# Mutations in a minibinder against a winged helix-turn-helix regulator

The target is a winged helix-turn-helix transcriptional regulator from Ignavibacteriales.

Target sequence: MNHTILFKALSDRNRQRILKALQVRMLCSCEITEMLSLANSTVNQHMGVLKEAGLVTEAKDGKWVNYYLNKETDDERIRELLNNLDLWIQPAEDIRGDIAKLGNLDRRQICST

Starting binder sequence: QQQRRRRRTRAYRRQRRRSARRIFNWIRDMYLELVRNGADDEDILDVLRFSRIFSTRVIEELEEELEDGDDDDDEEEEQQ

The two are predicted to dock like this:
Amino acid sequence: MNHTILFKALSDRNRQRILKALQVRMLCSCEITEMLSLANSTVNQHMGVLKEAGLVTEAKDGKWVNYYLNKETDDERIRELLNNLDLWIQPAEDIRGDIAKLGNLDRRQICST
Amino acid sequence: QQQRRRRRTRAYRRQRRRSARRIFNWIRDMYLELVRNGADDEDILDVLRFSRIFSTRVIEELEEELEDGDDDDDEEEEQQ
Repeated sequence: MNHTILFKALSDRNRQRILKALQVRMLCSCEITEMLSLANSTVNQHMGVLKEAGLVTEAKDGKWVNYYLNKETDDERIRELLNNLDLWIQPAEDIRGDIAKLGNLDRRQICST
Repeated sequence: QQQRRRRRTRAYRRQRRRSARRIFNWIRDMYLELVRNGADDEDILDVLRFSRIFSTRVIEELEEELEDGDDDDDEEEEQQ
């Protein structure tokens, strides 16, 4: 188990934005890409780091891969961090903008292209 | 409604303080473990970088509480 990957995963602002968005609802990579306005390859790298750290899980739903916060983890530290995102993630304009976008994201329109 | 909000705010702050204390303890324990085991500087820096981020957020919350003149009385129930 690579415990140092956890602290690396927690320290990136775009990964913090992803965690806050997943607090609202699950998202596929296309939705995360649209929300952050980053390259798809960059988002996939972030999701890989978050998965390796044990912060998110994925589940397939047909052709989509949905990402979730790993709140059911056996790791007490990860549960504490995920249950208290607002304690350590700075609430700023980028996250407020991200949350506002979530209501308008439609995976069928975004991911079809 | 007002009483429920006031109670939740106090209980919420107490839980946040306990959670912050646990997270600081885990950061401390990881730092000490890495140092004792001769871990690479990069691993130690990852812990220290998160410690800085976490501490900054906690300081900001405490400063806000001091500015707001926090009502810290233990009023679980008001007697009328």

All structures and binding effects described here are computed predictions, not measurements.

1. In the p.Phe50Leu + p.Glu61Met mutant, predicted recognition of the target is poorer. Phe50, in the binder's second helix, lies against target Phe7, Leu10, Leu81 and Trp88. The smaller leucine no longer reaches Leu81, which suggests that it underfills this hydrophobic patch. Binder residue 61 makes little contact in either form. The starting design remains the template.

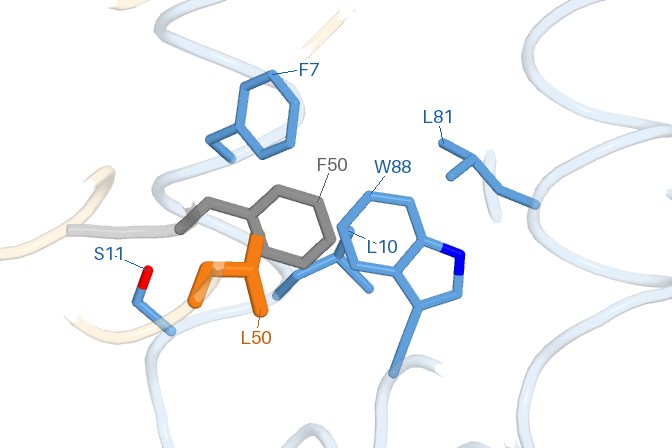
The p.Phe50Leu site with target Phe7, Leu10, Leu81 and Trp88; close-ups show old side chains in gray, new ones in orange and target residues in blue. The close-ups each come from a single predicted structure, whose polar contacts are dashed; the text follows the consensus of the predictions, so the two can differ.

2. Given p.Trp26Lys + p.Asp46Thr + p.Phe54Val, the model would expect greatly diminished binding. In the template, Trp26 covers target Glu76, Arg77 and Glu80, Asp46 meets target Phe7 and Lys8, and Phe54 rests on target Leu87 and Trp88. The mutant cannot be placed reliably, although removing two aromatic rings is a plausible cause.

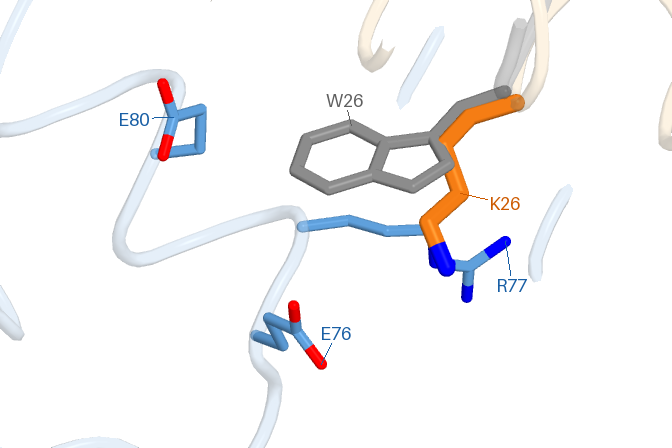
The p.Trp26Lys site, overlaid on the template's pose, with target Glu76, Arg77 and Glu80.

3. Following p.Trp26Phe + p.Met30Gln, the binder is predicted to bind more strongly. Both positions lie in its first helix. Phe26 exchanges the acidic neighbors of tryptophan for target His3, Leu6, Phe7 and Leu81, while retaining Arg77. Gln30 touches target His3 and Phe7, as methionine did. The smaller ring seems to find a more hydrophobic seat, but neither mutation is tested alone. This mutant becomes the template.

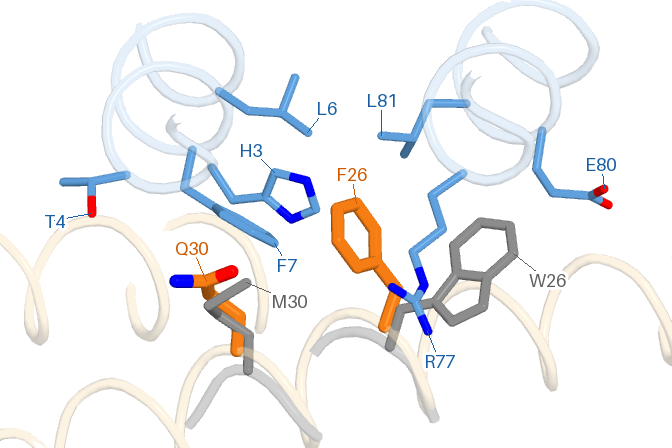
The p.Trp26Phe + p.Met30Gln sites with target His3, Leu6, Phe7, Arg77 and Leu81.

4. The combination p.Ser19Asn + p.Arg49Ile + p.Phe50Tyr makes predicted binding much weaker. In the template, Ser19 hydrogen-bonds to target Glu80 and Arg49 grazes target Ser11. No dependable complex emerges for the mutant. Tyr50 would bring a hydroxyl into the hydrophobic patch around target Phe7 and Trp88, which may be costly without a hydrogen-bond partner.

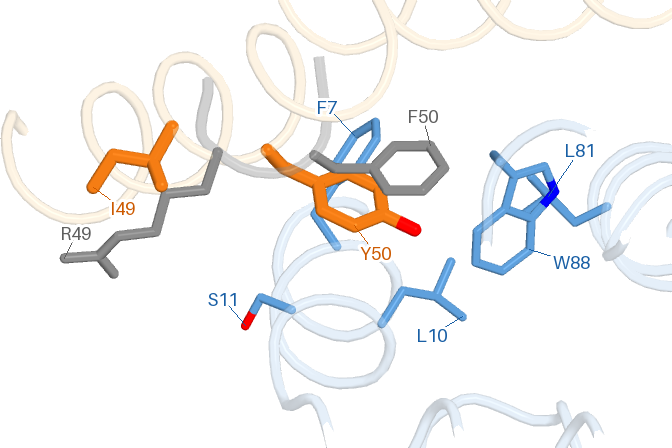
The p.Phe50Tyr and p.Arg49Ile sites with target Phe7, Leu10, Ser11, Leu81 and Trp88.

5. For p.Phe50Gln + p.Phe54Asn, the binding outlook is likely very negative. Both phenylalanines touch target Trp88 and neighboring hydrophobic side chains. Neither replacement holds a lasting contact, and the binder adopts another pose. Polar amides are presumably poor substitutes for rings on so nonpolar a surface.

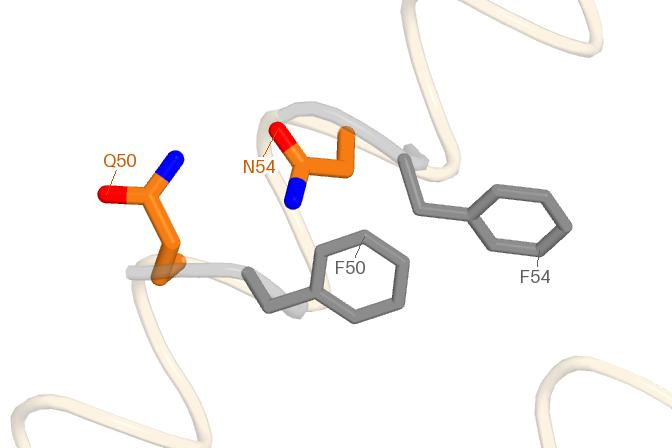
The p.Phe50Gln + p.Phe54Asn sites, with the template overlaid on the new pose and no target residue near enough to draw.

6. In the p.Asp46Glu + p.Ile53Ser + p.Arg57Trp mutant, computed recognition is far poorer. The template's Asp46 and Ile53 both meet target Ser11, while Arg57 runs along target Leu87 to Pro91 and hydrogen-bonds to the Asp86 backbone. The mutant's placement is too uncertain to show which change along the second helix matters.

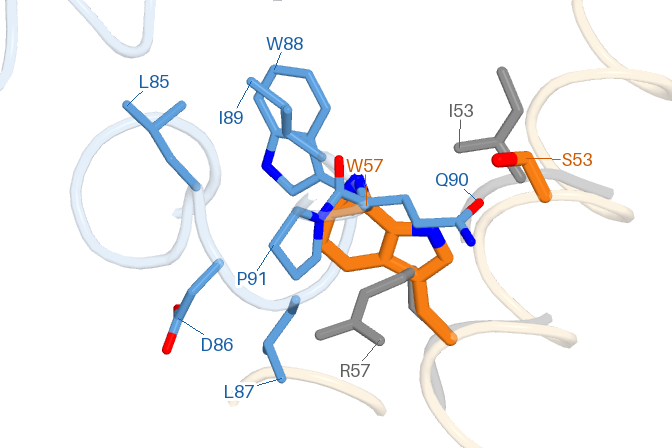
The p.Arg57Trp and p.Ile53Ser sites with target Leu85 through Pro91.

7. Given p.Phe26Tyr + p.Phe54His, the model would expect sharply diminished binding. Tyr26 only brushes target Phe7, losing the broad seat of phenylalanine, and His54 fails to hold target Leu87 and Trp88. Both replacements are aromatic but more polar, so a ring alone appears insufficient in at least one of these places.

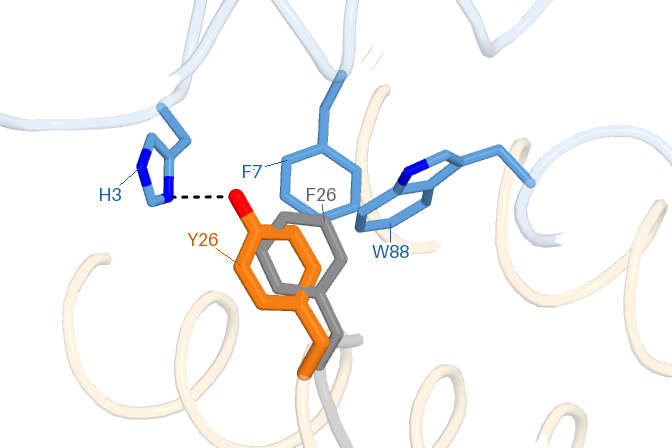
The p.Phe26Tyr site, with the template overlaid on the new pose, beside target His3, Phe7 and Trp88.

8. Following p.Arg16Tyr + p.Phe26Trp + p.Phe54Val, the binder is expected to bind more weakly. Tyr16 keeps target Leu87 but cannot form arginine's salt bridge to target Asp86. Trp26 retains most of the ring's neighbors, losing target His3, and the shorter Val54 reaches target Trp88 but not Leu87. New contacts from binder Ala20, Ile23 and Ile53 apparently fail to compensate.

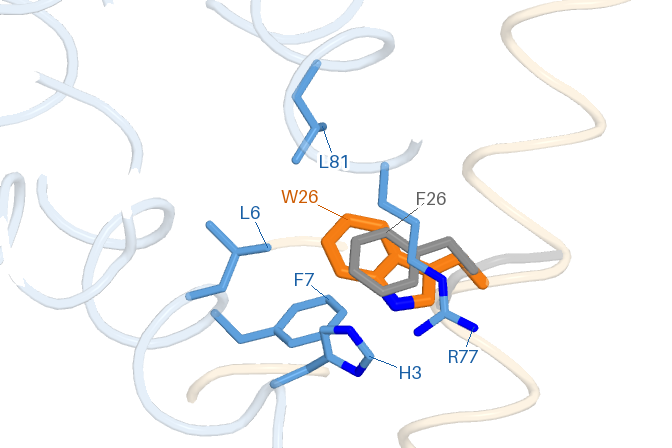
The p.Phe26Trp site with target His3, Leu6, Phe7, Arg77 and Leu81.

9. The combination p.Ile23Pro + p.Phe26Met + p.Val47His makes modelled binding much weaker. The template's Ile23 lies against target Glu80 and Leu81, and Phe26 and Val47 both touch target Phe7. The mutant has no convincing pose. Proline lacks a backbone amide hydrogen and may distort the first helix, while histidine adds bulk and polarity at a hydrophobic contact.

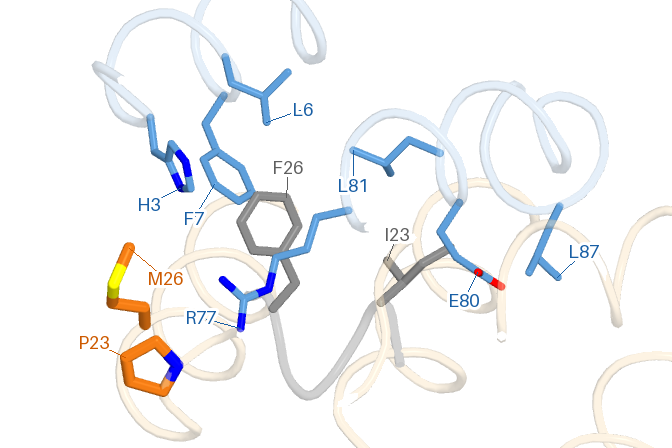
The p.Phe26Met and p.Ile23Pro sites, overlaid on the template's pose, with target Phe7, Glu80, Leu81 and Leu87.

10. For p.Phe26Met + p.Phe50Tyr + p.Glu60Met, the predicted binding outlook is strongly negative. Glu60 scarcely reaches target Gln90, so suspicion falls on the two phenylalanines that contact target Phe7 and Leu81. Methionine lacks a flat ring and tyrosine adds a polar group, but no reliable complex is available to separate these effects.

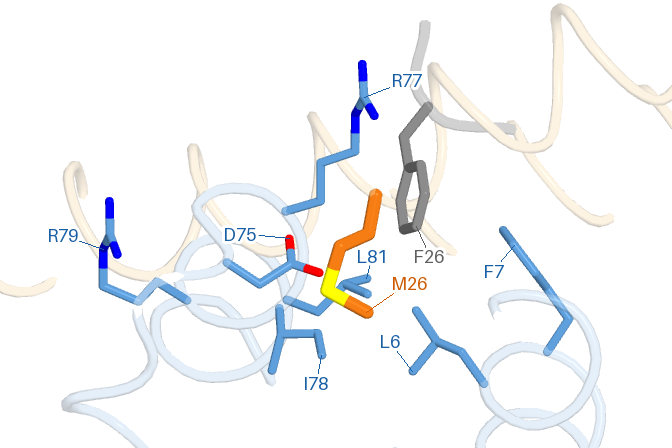
The p.Phe26Met site, overlaid on the template's pose, with target Leu6, Phe7, Arg77 and Leu81.

11. In the p.Ser19Tyr + p.Gln30Asn + p.Arg57Asn mutant, predicted recognition is much poorer. A large ring replaces the serine bonded to target Glu80, and shorter side chains replace those reaching target His3 and Phe7 (Gln30) and Leu87 to Pro91 (Arg57). Crowding or lost reach could be responsible, but the pose is unresolved.

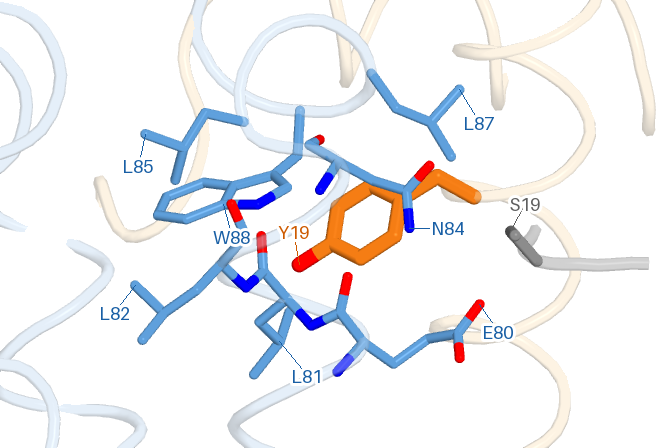
The p.Ser19Tyr site, overlaid on the template's pose, with target Glu80, Leu81, Asn84 and Leu87.

12. Given p.Phe26Arg + p.Gln30Phe + p.Phe54His, the model would expect severely diminished binding, and it finds no trustworthy pose. Arg26 would put a positive charge near target Leu6, Phe7 and Arg77. Phe30 would add bulk beside target His3, and His54 would make the contact with target Trp88 more polar. Any of these could contribute.

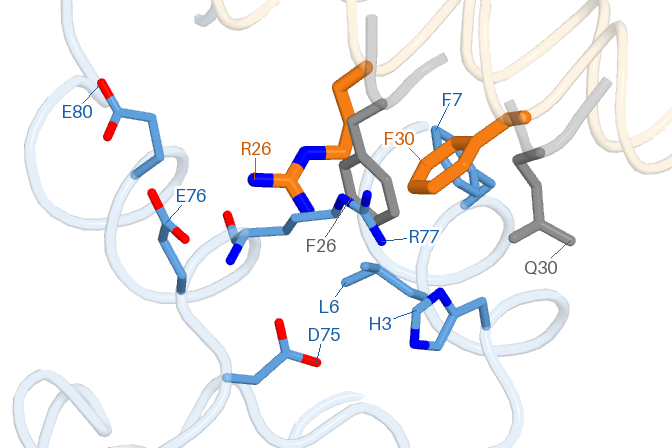
The p.Phe26Arg and p.Gln30Phe sites, overlaid on the template's pose, with target His3, Leu6, Phe7 and Arg77.

13. Following p.Arg22His + p.Asp43Tyr + p.Val47Phe, the binder is predicted to bind far more weakly. The template's Arg22 forms a salt bridge with target Glu80, while Asp43 and Val47 sit against target Thr4 and Phe7, respectively. The mutant's position is uncertain, but two added rings may crowd this part of the target.

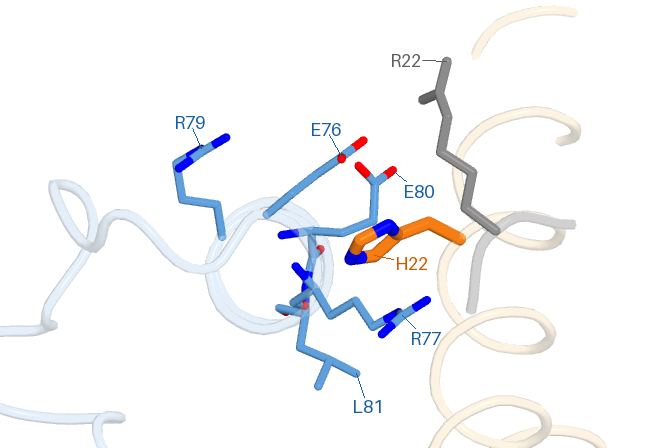
The p.Arg22His site, overlaid on the template's pose, with target Glu76, Arg77 and Glu80.

14. The combination p.Arg16Tyr + p.Arg57Gly + p.Glu61Thr makes predicted binding stronger. Tyr16 gives up the salt bridge to target Asp86 and instead leans on and hydrogen-bonds to Gln90, in a target loop. Gly57 sheds arginine's extensive contacts and, like Thr61, only skims Gln90. The pose shifts: binder Ser19 and Arg22 leave target Glu80, Ile23 gains target Leu87 and Trp88, and Phe26 gains Trp88. Removing the long Arg57 may permit this hydrophobic fit. Tyr16 also occurs in the weaker mutant 8, so its value may depend on context. This mutant becomes the template.

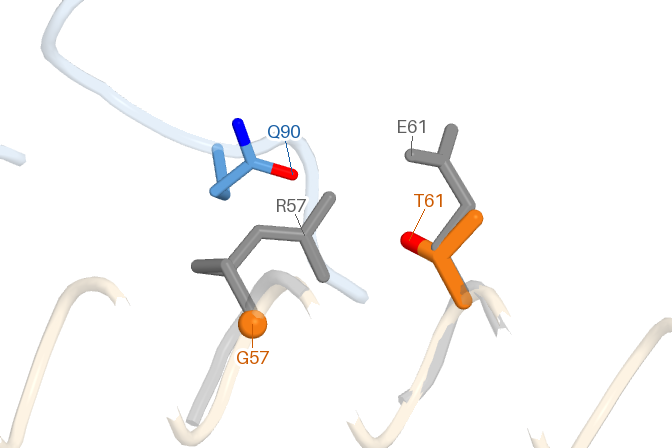
The p.Arg57Gly and p.Glu61Thr sites, with the previous template overlaid on the new pose, beside target Gln90.

15. For p.Gln30Ser + p.Gly57Asn, the binding outlook is likely very negative. Ser30 hydrogen-bonds to target His3, whereas Gln30 bonds to Thr4, and Asn57 bonds to the backbone of target Asp86 and Leu87. The binder shifts, separating its Tyr16 from target Gln90 and its Ile23 from target Trp88. The new hydrogen bonds seem a poor trade for those contacts.

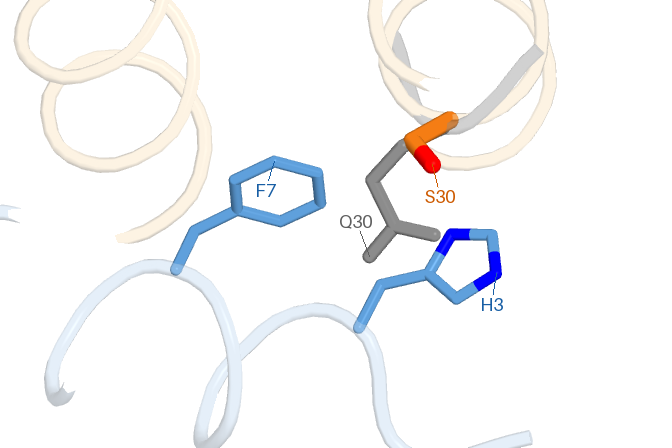
The p.Gln30Ser site, with the template overlaid on the new pose, beside target His3 and Phe7.

16. In the p.Tyr16Phe + p.Phe54Leu + p.Val58Pro mutant, computed recognition is far poorer, and no pose is credible. All three template residues touch target Gln90, and Phe54 also meets target Trp88. Phe16 lacks the hydrogen-bonding hydroxyl, Leu54 offers less surface, and Pro58 may bend the second helix.

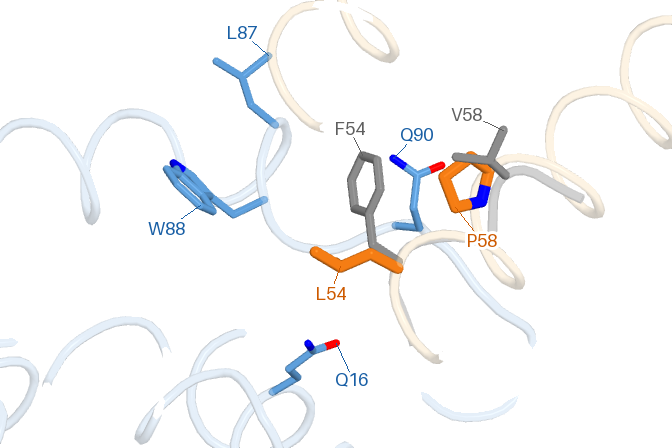
The p.Phe54Leu and p.Val58Pro sites, overlaid on the template's pose, with target Leu87, Trp88 and Gln90.

17. Given p.Tyr16Val + p.Arg22Tyr, the model would expect diminished binding. Val16 touches target Leu87 instead of Gln90. Tyr22 settles against target Arg77 and Glu80, whereas Arg22 only grazed Leu87. In the shifted pose, binder Ser19 regains its bond to Glu80, but Ile23 and Phe26 leave target Trp88. As in mutant 15, a return toward Glu80 accompanies weaker predicted binding.

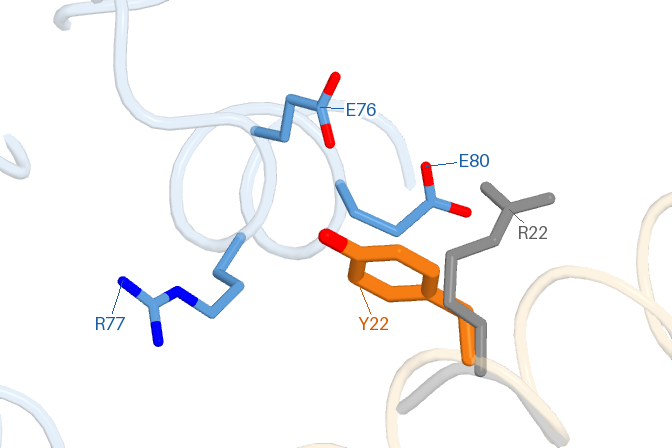
The p.Arg22Tyr site, with the template overlaid on the new pose, beside target Glu76, Arg77 and Glu80.

The best design is mutant 14, which carries p.Arg16Tyr + p.Trp26Phe + p.Met30Gln + p.Arg57Gly + p.Glu61Thr. It is predicted to bind far better than the starting design, with a confidently modelled interface.

Final binder sequence: QQQRRRRRTRAYRRQYRRSARRIFNFIRDQYLELVRNGADDEDILDVLRFSRIFSTGVIETLEEELEDGDDDDDEEEEQQ

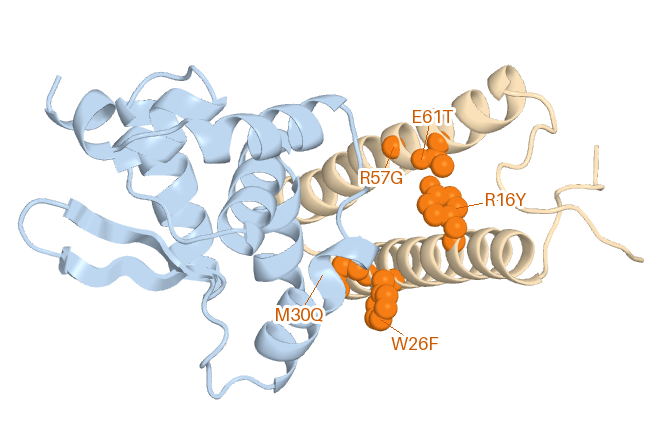
The final complex, with the target in pale blue, the binder in pale orange and side chains that differ from the start as orange spheres.

For this target, the predictions favor a hydrophobic binder face covering target Phe7, Leu10, Leu87 and Trp88. Phenylalanines at binder positions 26, 50 and 54 all meet Trp88, with support from Ile23, while Ile27, Val47 and Phe50 cover Phe7. At the edges, the favored binder has Gln30 hydrogen-bonded to target Thr4, and Tyr16 hydrogen-bonded to target Gln90 in combination with Gly57 and Thr61. Salt bridges to target Glu80 and Asp86 appear dispensable.

The predictions disfavor polar or aliphatic replacements for the three phenylalanines, prolines within the helices, added bulk at binder positions 43 and 47, and polar contacts gained at the expense of target Trp88 and Gln90. Because every mutant combines mutations, these preferences are inferred from groups of changes.